The target was a bacterial DUF433 domain-containing protein, or possibly one domain of it. An antibody Fv was modelled against a site made mostly of loops, bordered by parts of the neighbouring helices. All structures and binding effects described here were computed, not measured.

Target sequence: MKQKLVSISTDVLGGTPVFSGTRVPVQTFIEYIEGGHSIDDFLEGFPTVKRERLVAFLEEAKKRMTSRAA

Starting Fv: VH: QVQLQQSGPRLVRPSQTLSLTCAISGDSVNKRYVSWSWIRQSPSRGLEWLGRTQYVYGWTNDYAVSVKSRITVNPDTSRNQFTLQLNSVTPEDTALYYCARDSLRSPAFAIWGQGTLVTVSS VL: QSALTQPASVSGSPGQSITISCTGTSSDVGDLYYLSWYQQHPDKAPKVLLYENKPAHSGVSSRFSGSKSGNTASLTISGLQAEDQADYHCSSLDDKLLDVFGGGTKLTVL

Here is the predicted structure of the unmutated complex.
């Protein structure tokens, strides 16, 4: 993808993968969804993550999981 | 209400370690998604964030590049506090030191300690 | 030198509006991520006023407003009062999401 969606840096939460431009772990979003919470619940709790970025993240995950090797 | 109470020595000799403590009441140092920071202030440099500790998926630390080689911020869950250790101090480390709380939910320093003026001098 | 540049001092008379700027002078801070403004009275810790140009809590007077355009943020204080005499600091996260403060602005109420 043209824009970085996830960042990993030892300078941020010891290298925990975060949504780029935030200090919010990707794992926190996954735990919210697995715990039965909505995307709206997550965005209300972590407003530094924007909906457009979450949608792009999910679309990228779908693309990677459904893509076939050439 | 969350309150931060600082303690520690006010005079430190050059080359020694500056150590300060920030005691927390009304919150827990290991509260998930909360960060506990040290910030200092001097006339020449203004406010300068030094580092923080936070518990999310374990304990992690973030440190300012300028002090990364000399700083440690440690939580202490049994005493509900966190500490600053700044090694190998020089007179340039003379400053008013604050502890402060922010959150990964809303990264702004909403709660500050009272401040501790630390002088580094022979 | 601070990566966030503020004027050293600003003055105004009671009832006037004043504006304090905060400029990210390098690419590391030019986006002004999570911009915050703090008020600091003498011998007191800073108090957060604004976060992302909105009041940080319900106690912040509506006389304080913020804006951001390009690499410059502005704090505007309308209806200036004697109690507004203080130091004002901006802060932002850099491109590594580490905190940076501006050099501070001393506001004098004449």

The site ran from the loop around Leu13 through Gly21 to Pro25, along a helix bearing Gln27, Thr28, Glu31 and Tyr32, and across to Gly45 through Thr48. Target residues have no prefix, while H: and L: mark the binder's heavy and light chains. Numbering is sequential along each chain.

## Variant 1: H:Q54E and H:A108Y

H:Gln54 in CDR-H2 lay against Leu13, while H:Ala108 in CDR-H3 had no consistent target contact. With glutamate and tyrosine in their places, the modelled interaction got stronger, and this variant became the template.

H:Glu54 stayed against Leu13 and formed a salt bridge with Arg23, whereas H:Tyr108 found no lasting partner. H:Arg105 gained a hydrogen bond to Tyr32, although H:Ser35 and H:Asp102 lost their bonds to Arg23 and H:Lys68 its bridge to Asp11. The new charge pair plausibly helped, but the two changes were not tested separately.

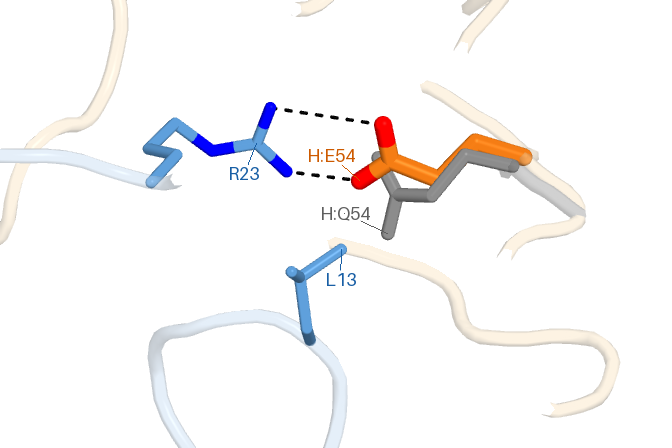
H:Q54E beside Leu13 and Arg23, with the old side chain gray, the new one orange and target residues blue. Here and below, any dashes link polar atoms that lie close in one sampled model; the discussion ignores those that don't recur across predictions.

## Variant 2: H:R105N

Asparagine replaced H:Arg105 in CDR-H3, which hydrogen-bonded to Tyr32 and rested on Phe46. The variant came out far behind in the prediction.

H:Asn105 bonded to the Gly45 backbone but kept neither earlier contact, and H:Leu104 now met Phe46. Asparagine was probably too short to cover the aromatic ring as arginine had.

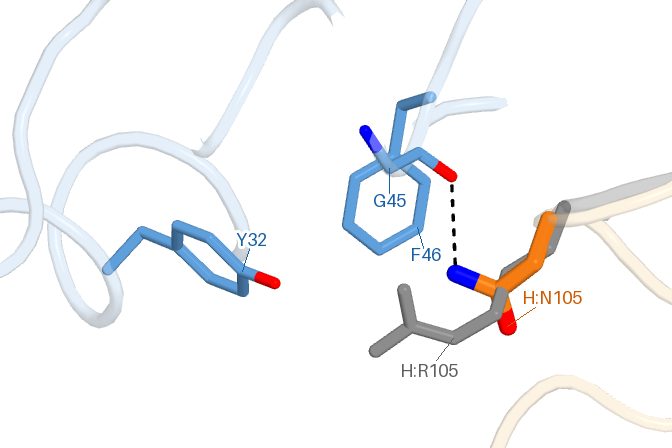
H:R105N with Tyr32, Gly45 and Phe46.

## Variant 3: H:R52K and L:L98D

H:Arg52 in CDR-H2, which lay against Arg23 despite their like charges, became lysine. L:Leu98 in CDR-L3, which only grazed Asp11, became aspartate. The modelled interaction got much weaker.

H:Lys52 kept a positive charge near Arg23 without the packing, L:Asp98 made no stable contact, and L:Leu97 lost Val12. Arginines can stack their flat guanidinium groups, which lysine cannot imitate, and an aspartate near Asp11 may have been repelled. Either change could have been responsible.

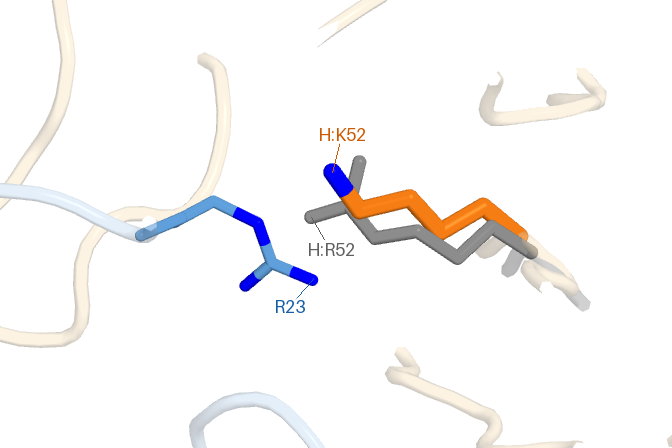
H:R52K next to Arg23.

## Variant 4: H:R32K

H:Arg32 in CDR-H1 formed a salt bridge with Glu31. Changing it to lysine left the prediction about level, and the template was retained.

H:Lys32 made the same bridge, suggesting that either positive side chain could serve this acidic spot on the helix.

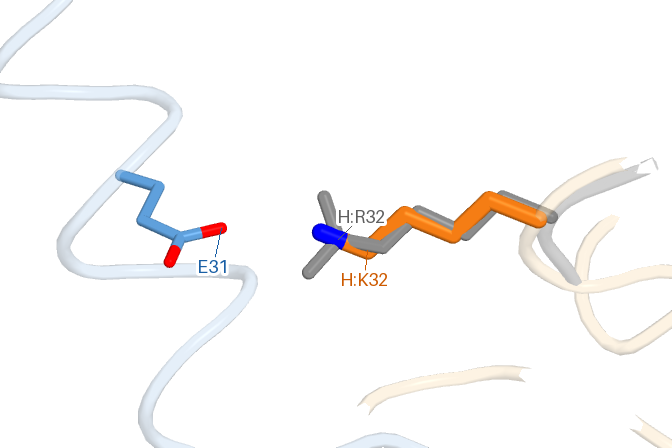
H:R32K next to Glu31.

## Variant 5: H:Y57F

H:Tyr57 in CDR-H2 lay across Pro25, Gln27 and Glu31, hydrogen-bonding to Glu31 and to both the side chain and backbone of Thr28. Phenylalanine, which lacks the hydroxyl, came out about even in the prediction and was not adopted.

H:Phe57 lost those hydrogen bonds but settled against Thr16, Pro25 and Gln27. The ring therefore seemed to matter more than the hydroxyl, whose bonds may only have repaid the cost of leaving water.

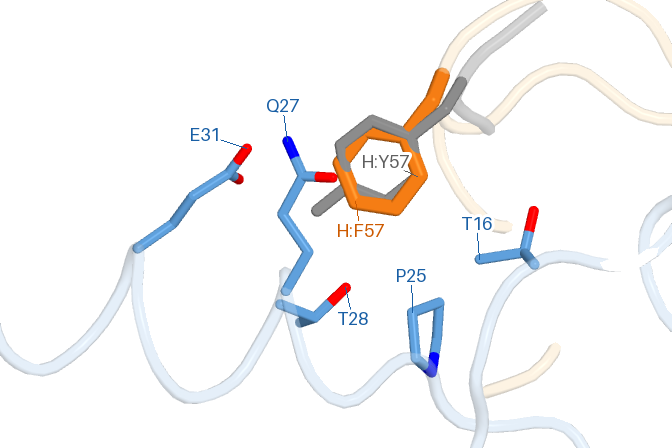
H:Y57F among Thr16, Pro25, Gln27, Thr28 and Glu31.

## Variant 6: H:Y57S and H:T60L

Serine replaced H:Tyr57 at the start of the target helix, and leucine replaced H:Thr60, a CDR-H2 residue touching Leu13 and Gly14. This pair fell far behind in the prediction.

The Fv could not be placed reliably, so its new contacts were unknown. Losing the ring and crowding the Leu13 loop were both possible causes.

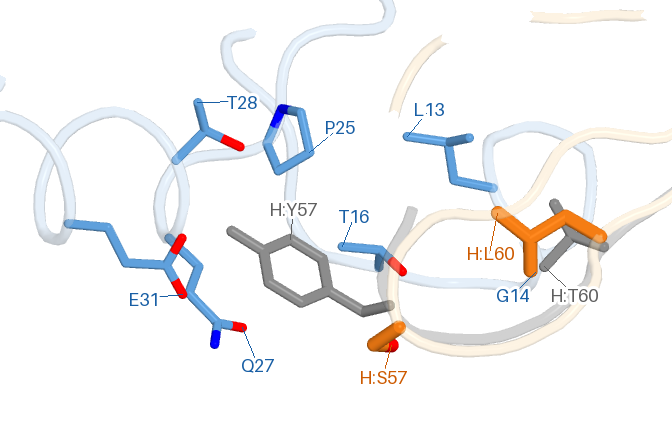
H:Y57S and H:T60L laid onto the template's pose, with Leu13, Gly14, Thr16, Pro25, Gln27, Thr28 and Glu31.

## Variant 7: H:Y57H

H:Tyr57, spanning the surface from Pro25 to Glu31, was changed to histidine. The modelled interaction weakened.

H:His57 still touched Pro25 and Gln27, but had neither tyrosine's hydrogen bonds nor phenylalanine's contact with Thr16. A smaller, more polar ring apparently covered this patch less well.

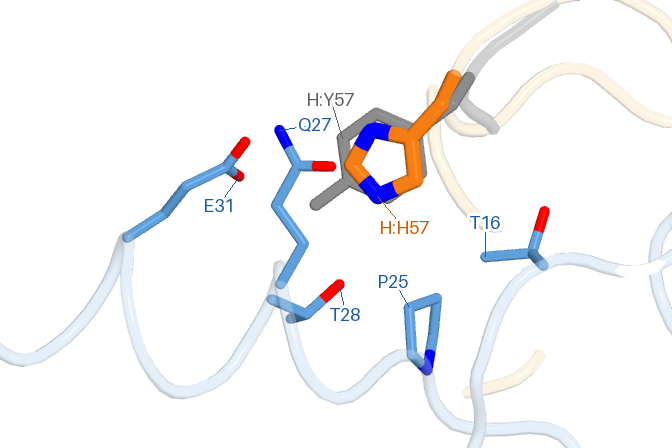
H:Y57H with Thr16, Pro25, Gln27, Thr28 and Glu31.

## Variant 8: L:L97S

L:Leu97 in CDR-L3 nestled among Val12, Gly21, Thr22 and Arg23. With serine there, the design came out behind in the prediction.

L:Ser97 reached only Arg23. L:Leu93 also met Arg23, and L:Tyr34 moved its hydrogen bond from the backbone of Gly21 to that of Arg23. These adjustments apparently could not replace a nonpolar side chain bridging two stretches of loop.

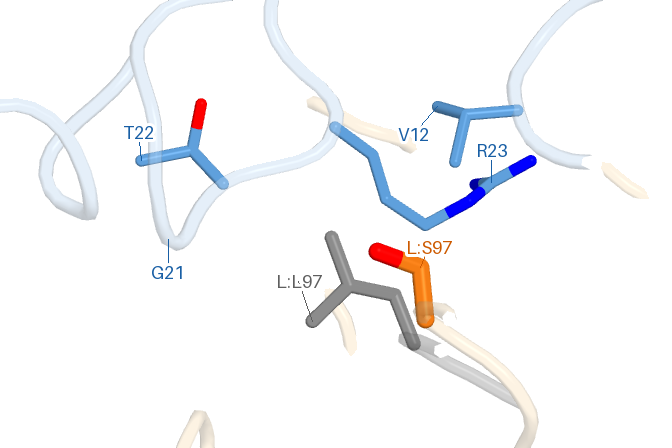
L:L97S among Val12, Gly21, Thr22 and Arg23.

## Variant 9: H:Y57N

Asparagine took the place of H:Tyr57, the ring contacting Pro25, Gln27, Thr28 and Glu31. The result was a weaker modelled interaction.

H:Asn57 hydrogen-bonded to Gln27 but gave up the ring's packing, and H:Thr60 lost Gly14. Together with phenylalanine and histidine, this suggested that the position needed a broad, largely nonpolar face more than a polar bond.

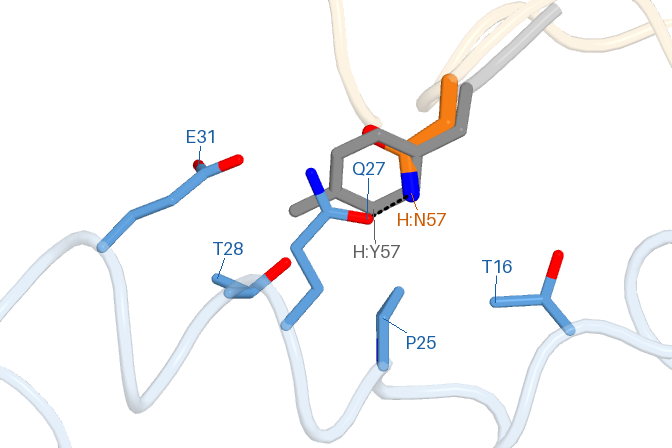
H:Y57N beside Thr16, Pro25, Gln27, Thr28 and Glu31.

## Variant 10: H:R52W and H:T60W

Tryptophan replaced both H:Arg52, which lay against Arg23, and H:Thr60, which met Leu13 and Gly14. The prediction put this variant far behind the template.

No dependable binding arrangement emerged. Two bulky rings may have overfilled the space between CDR-H2 and the target loops, though there were no contacts to confirm this or to separate their effects.

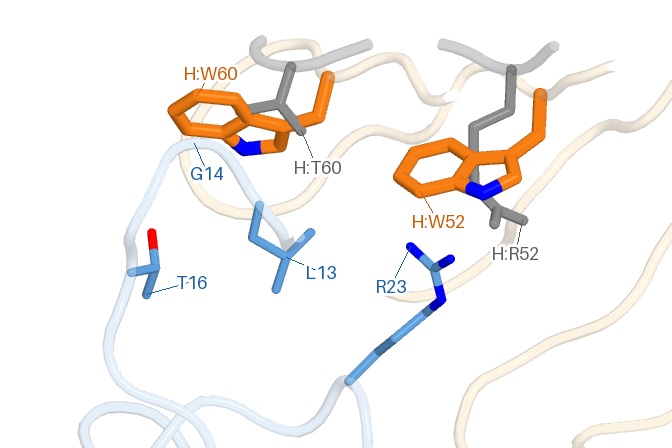
H:R52W and H:T60W with Leu13, Gly14, Thr16 and Arg23.

## Variant 11: H:V56I and H:Y108P

H:Val56 in CDR-H2, lightly brushing Leu13 and Pro25, became isoleucine. H:Tyr108, with no regular target partner, became proline. The modelled interaction was much weaker.

The position of the Fv became uncertain, leaving no contacts to interpret. Proline restricts the backbone and could have distorted CDR-H3, but a poor fit of isoleucine could not be excluded.

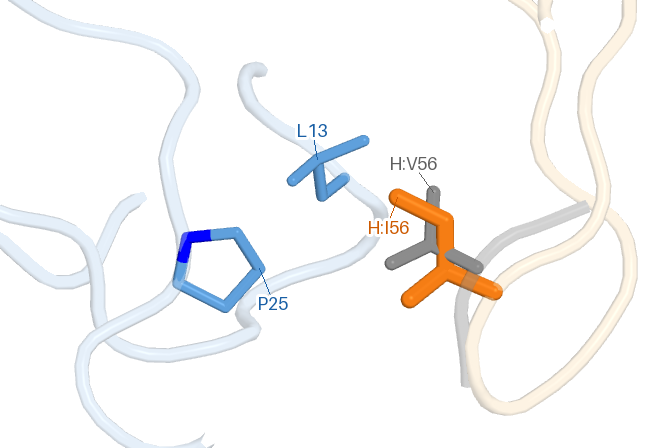
H:V56I near Leu13 and Pro25.

## Variant 12: H:R105M

H:Arg105, the partner of Tyr32 and Phe46, was changed to methionine. This variant came out behind in the prediction.

H:Met105 lay against Gly45 and Phe46 without a hydrogen bond. Methionine had offered packing alone and asparagine a hydrogen bond alone, so arginine's advantage probably lay in providing both, perhaps helped by its charge.

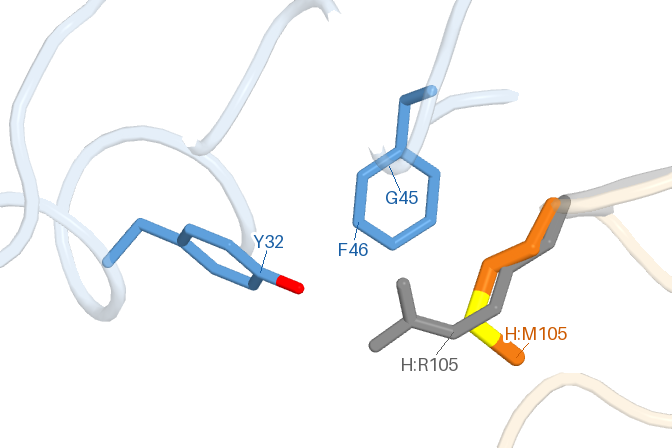
H:R105M beside Tyr32, Gly45 and Phe46.

## Variant 13: H:R52D and L:Y51T

Aspartate replaced H:Arg52 next to Arg23, and threonine replaced L:Tyr51, a framework residue in marginal contact with Thr48. The modelled interaction weakened sharply.

The complex had no trustworthy pose. Reversing the charge might have been expected to attract Arg23, but it also put an acid near H:Glu54 and removed arginine's packing surface. These explanations remained tentative, since the light-chain change could also have done the damage.

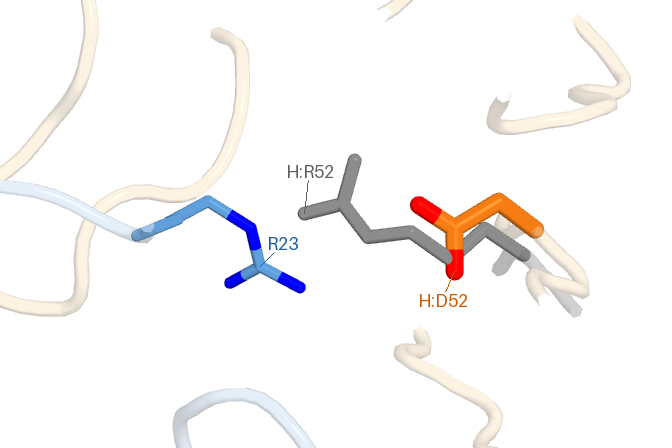
H:R52D next to Arg23.

## Variant 14: H:S106N

H:Ser106 in CDR-H3 had no persistent contact with the target. With asparagine there, the variant came out ahead in the prediction and became the template.

H:Asn106 only skimmed Pro47. Nearby, H:Leu104 gained contact with Leu13, and H:Arg105 switched its hydrogen bond from Tyr32 to the Gly45 backbone. The direct contact explained little, so the benefit may have come from a resettling of the loop.

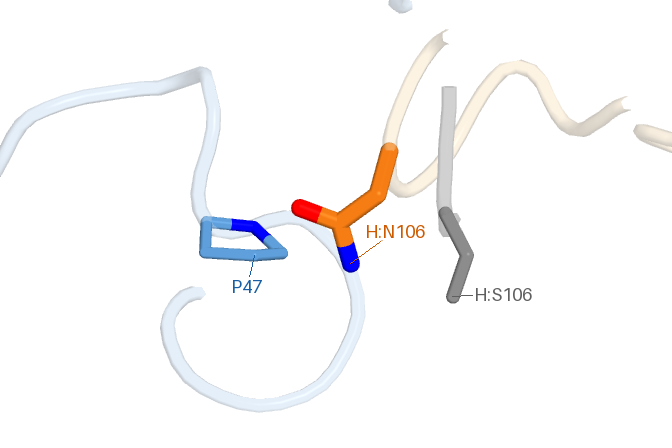
H:S106N near Pro47.

## Variant 15: H:L104I

H:Leu104 in CDR-H3 rested on Leu13 and Arg23. Changing it to isoleucine strengthened the modelled interaction, and this design was carried forward as the template.

H:Ile104 kept both contacts and added Val24. The two side chains are the same size, so branching closer to the backbone probably gave a better fit to this nonpolar patch.

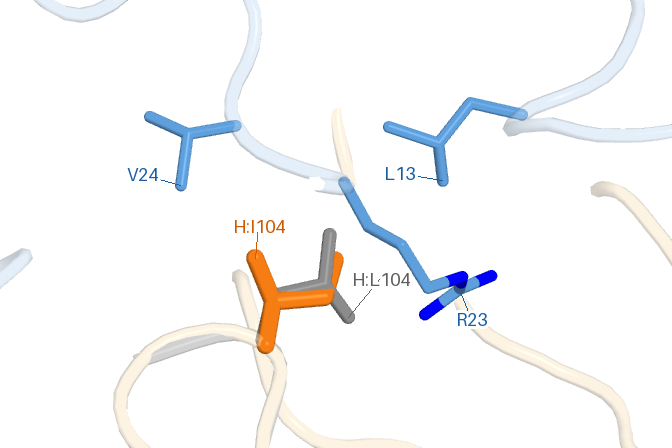
H:L104I among Leu13, Arg23 and Val24.

## Variant 16: H:Y33F and L:Y33R

H:Tyr33 in CDR-H1, which touched Thr28 and Phe46 and hydrogen-bonded to Thr28, became phenylalanine. L:Tyr33 in CDR-L1, with no stable target contact, became arginine. The modelled interaction was essentially unchanged, and the template stayed.

H:Phe33 preserved the packing without the hydrogen bond, and L:Arg33 found no partner. The bridge from H:Arg32 to Glu31 and the contact of L:Leu97 with Val12 disappeared. The hydroxyl of H:Tyr33 looked dispensable, although the paired changes could have offset each other.

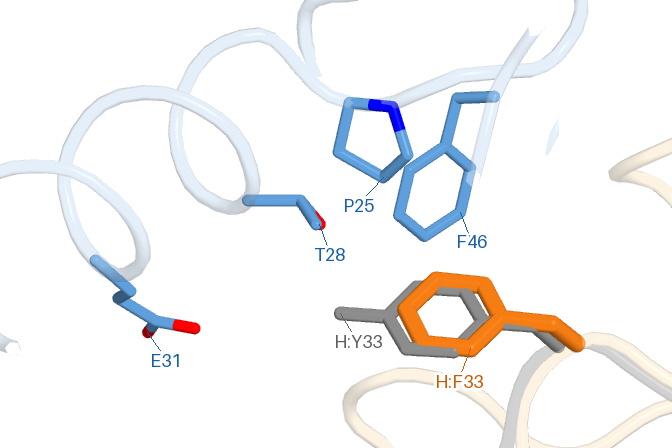
H:Y33F with Pro25, Thr28, Glu31 and Phe46.

## Variant 17: L:Y33K

L:Tyr33, which did not regularly engage the target, was changed on its own to lysine. The variant roughly tied with the template in the prediction and was not kept.

L:Lys33 made no lasting contact either, consistent with a position outside the working interface.

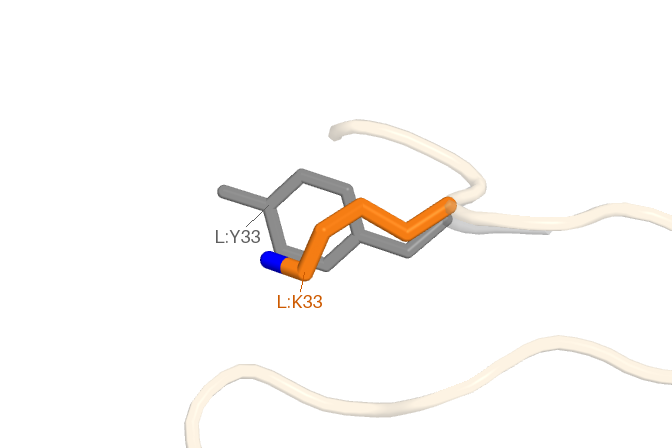
L:Y33K, with no target residue close enough to be drawn.

## Variant 18: H:E54P

Proline replaced H:Glu54, which touched Leu13 and formed a salt bridge with Arg23. The modelled interaction got weaker.

H:Pro54 kept Leu13, but Arg23 lost its bridges to this position and to framework residue H:Asp62, along with its packing against H:Arg52. H:Tyr33 also lost its bond to Thr28. New bonds from H:Asp62 to the Leu13 backbone and from H:Lys68 to Asp11 did not compensate. This supported a role for the acid, though proline may also have strained the backbone.

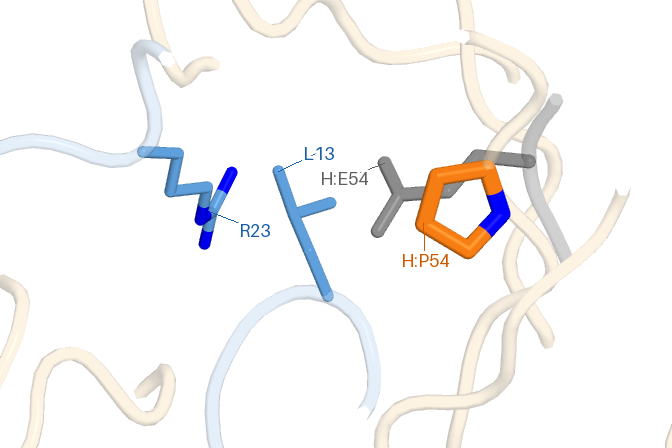
H:E54P beside Leu13 and Arg23.

## The resulting design

Variant 15 was the best design overall, carrying H:Q54E, H:L104I, H:S106N and H:A108Y with the light chain unchanged. It came out far ahead of the starting Fv in the prediction, with a confidently modelled interface.

Final Fv: VH: QVQLQQSGPRLVRPSQTLSLTCAISGDSVNKRYVSWSWIRQSPSRGLEWLGRTEYVYGWTNDYAVSVKSRITVNPDTSRNQFTLQLNSVTPEDTALYYCARDSIRNPYFAIWGQGTLVTVSS VL: QSALTQPASVSGSPGQSITISCTGTSSDVGDLYYLSWYQQHPDKAPKVLLYENKPAHSGVSSRFSGSKSGNTASLTISGLQAEDQADYHCSSLDDKLLDVFGGGTKLTVL

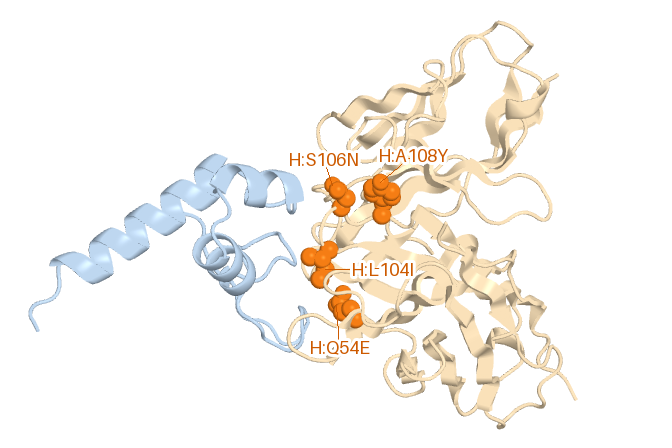
The whole final complex, with the target pale blue, the binder pale orange and the side chains that differ from the start as orange spheres.

## What this target wanted from a binder

The predictions favored acidic partners for Arg23, supplied by H:Glu54 and H:Asp62, with branched nonpolar side chains close by. H:Ile104 covered Leu13 and Val24, and L:Leu97 spanned Val12 and Gly21 through Arg23. Near Pro25 and the helix, they favored tyrosine or phenylalanine at H:57. Toward Gly45, Phe46 and Pro47, they favored H:Arg105, which could both pack and hydrogen-bond, followed by H:Asn106.

There was more freedom at H:32, where either arginine or lysine paired with Glu31, at L:33, and apparently at H:33, where both rings tested covered Thr28 and Phe46.

The changes to avoid, on these predictions, were smaller polar residues at H:57 or L:97, asparagine or methionine at H:105, and proline at H:54. Every variant that replaced H:Arg52 or H:Thr60, or put proline at H:108, fell far behind, but each carried two changes. Keeping the final design's residues there was therefore the cautious choice, even though H:Arg52 sat beside a like charge.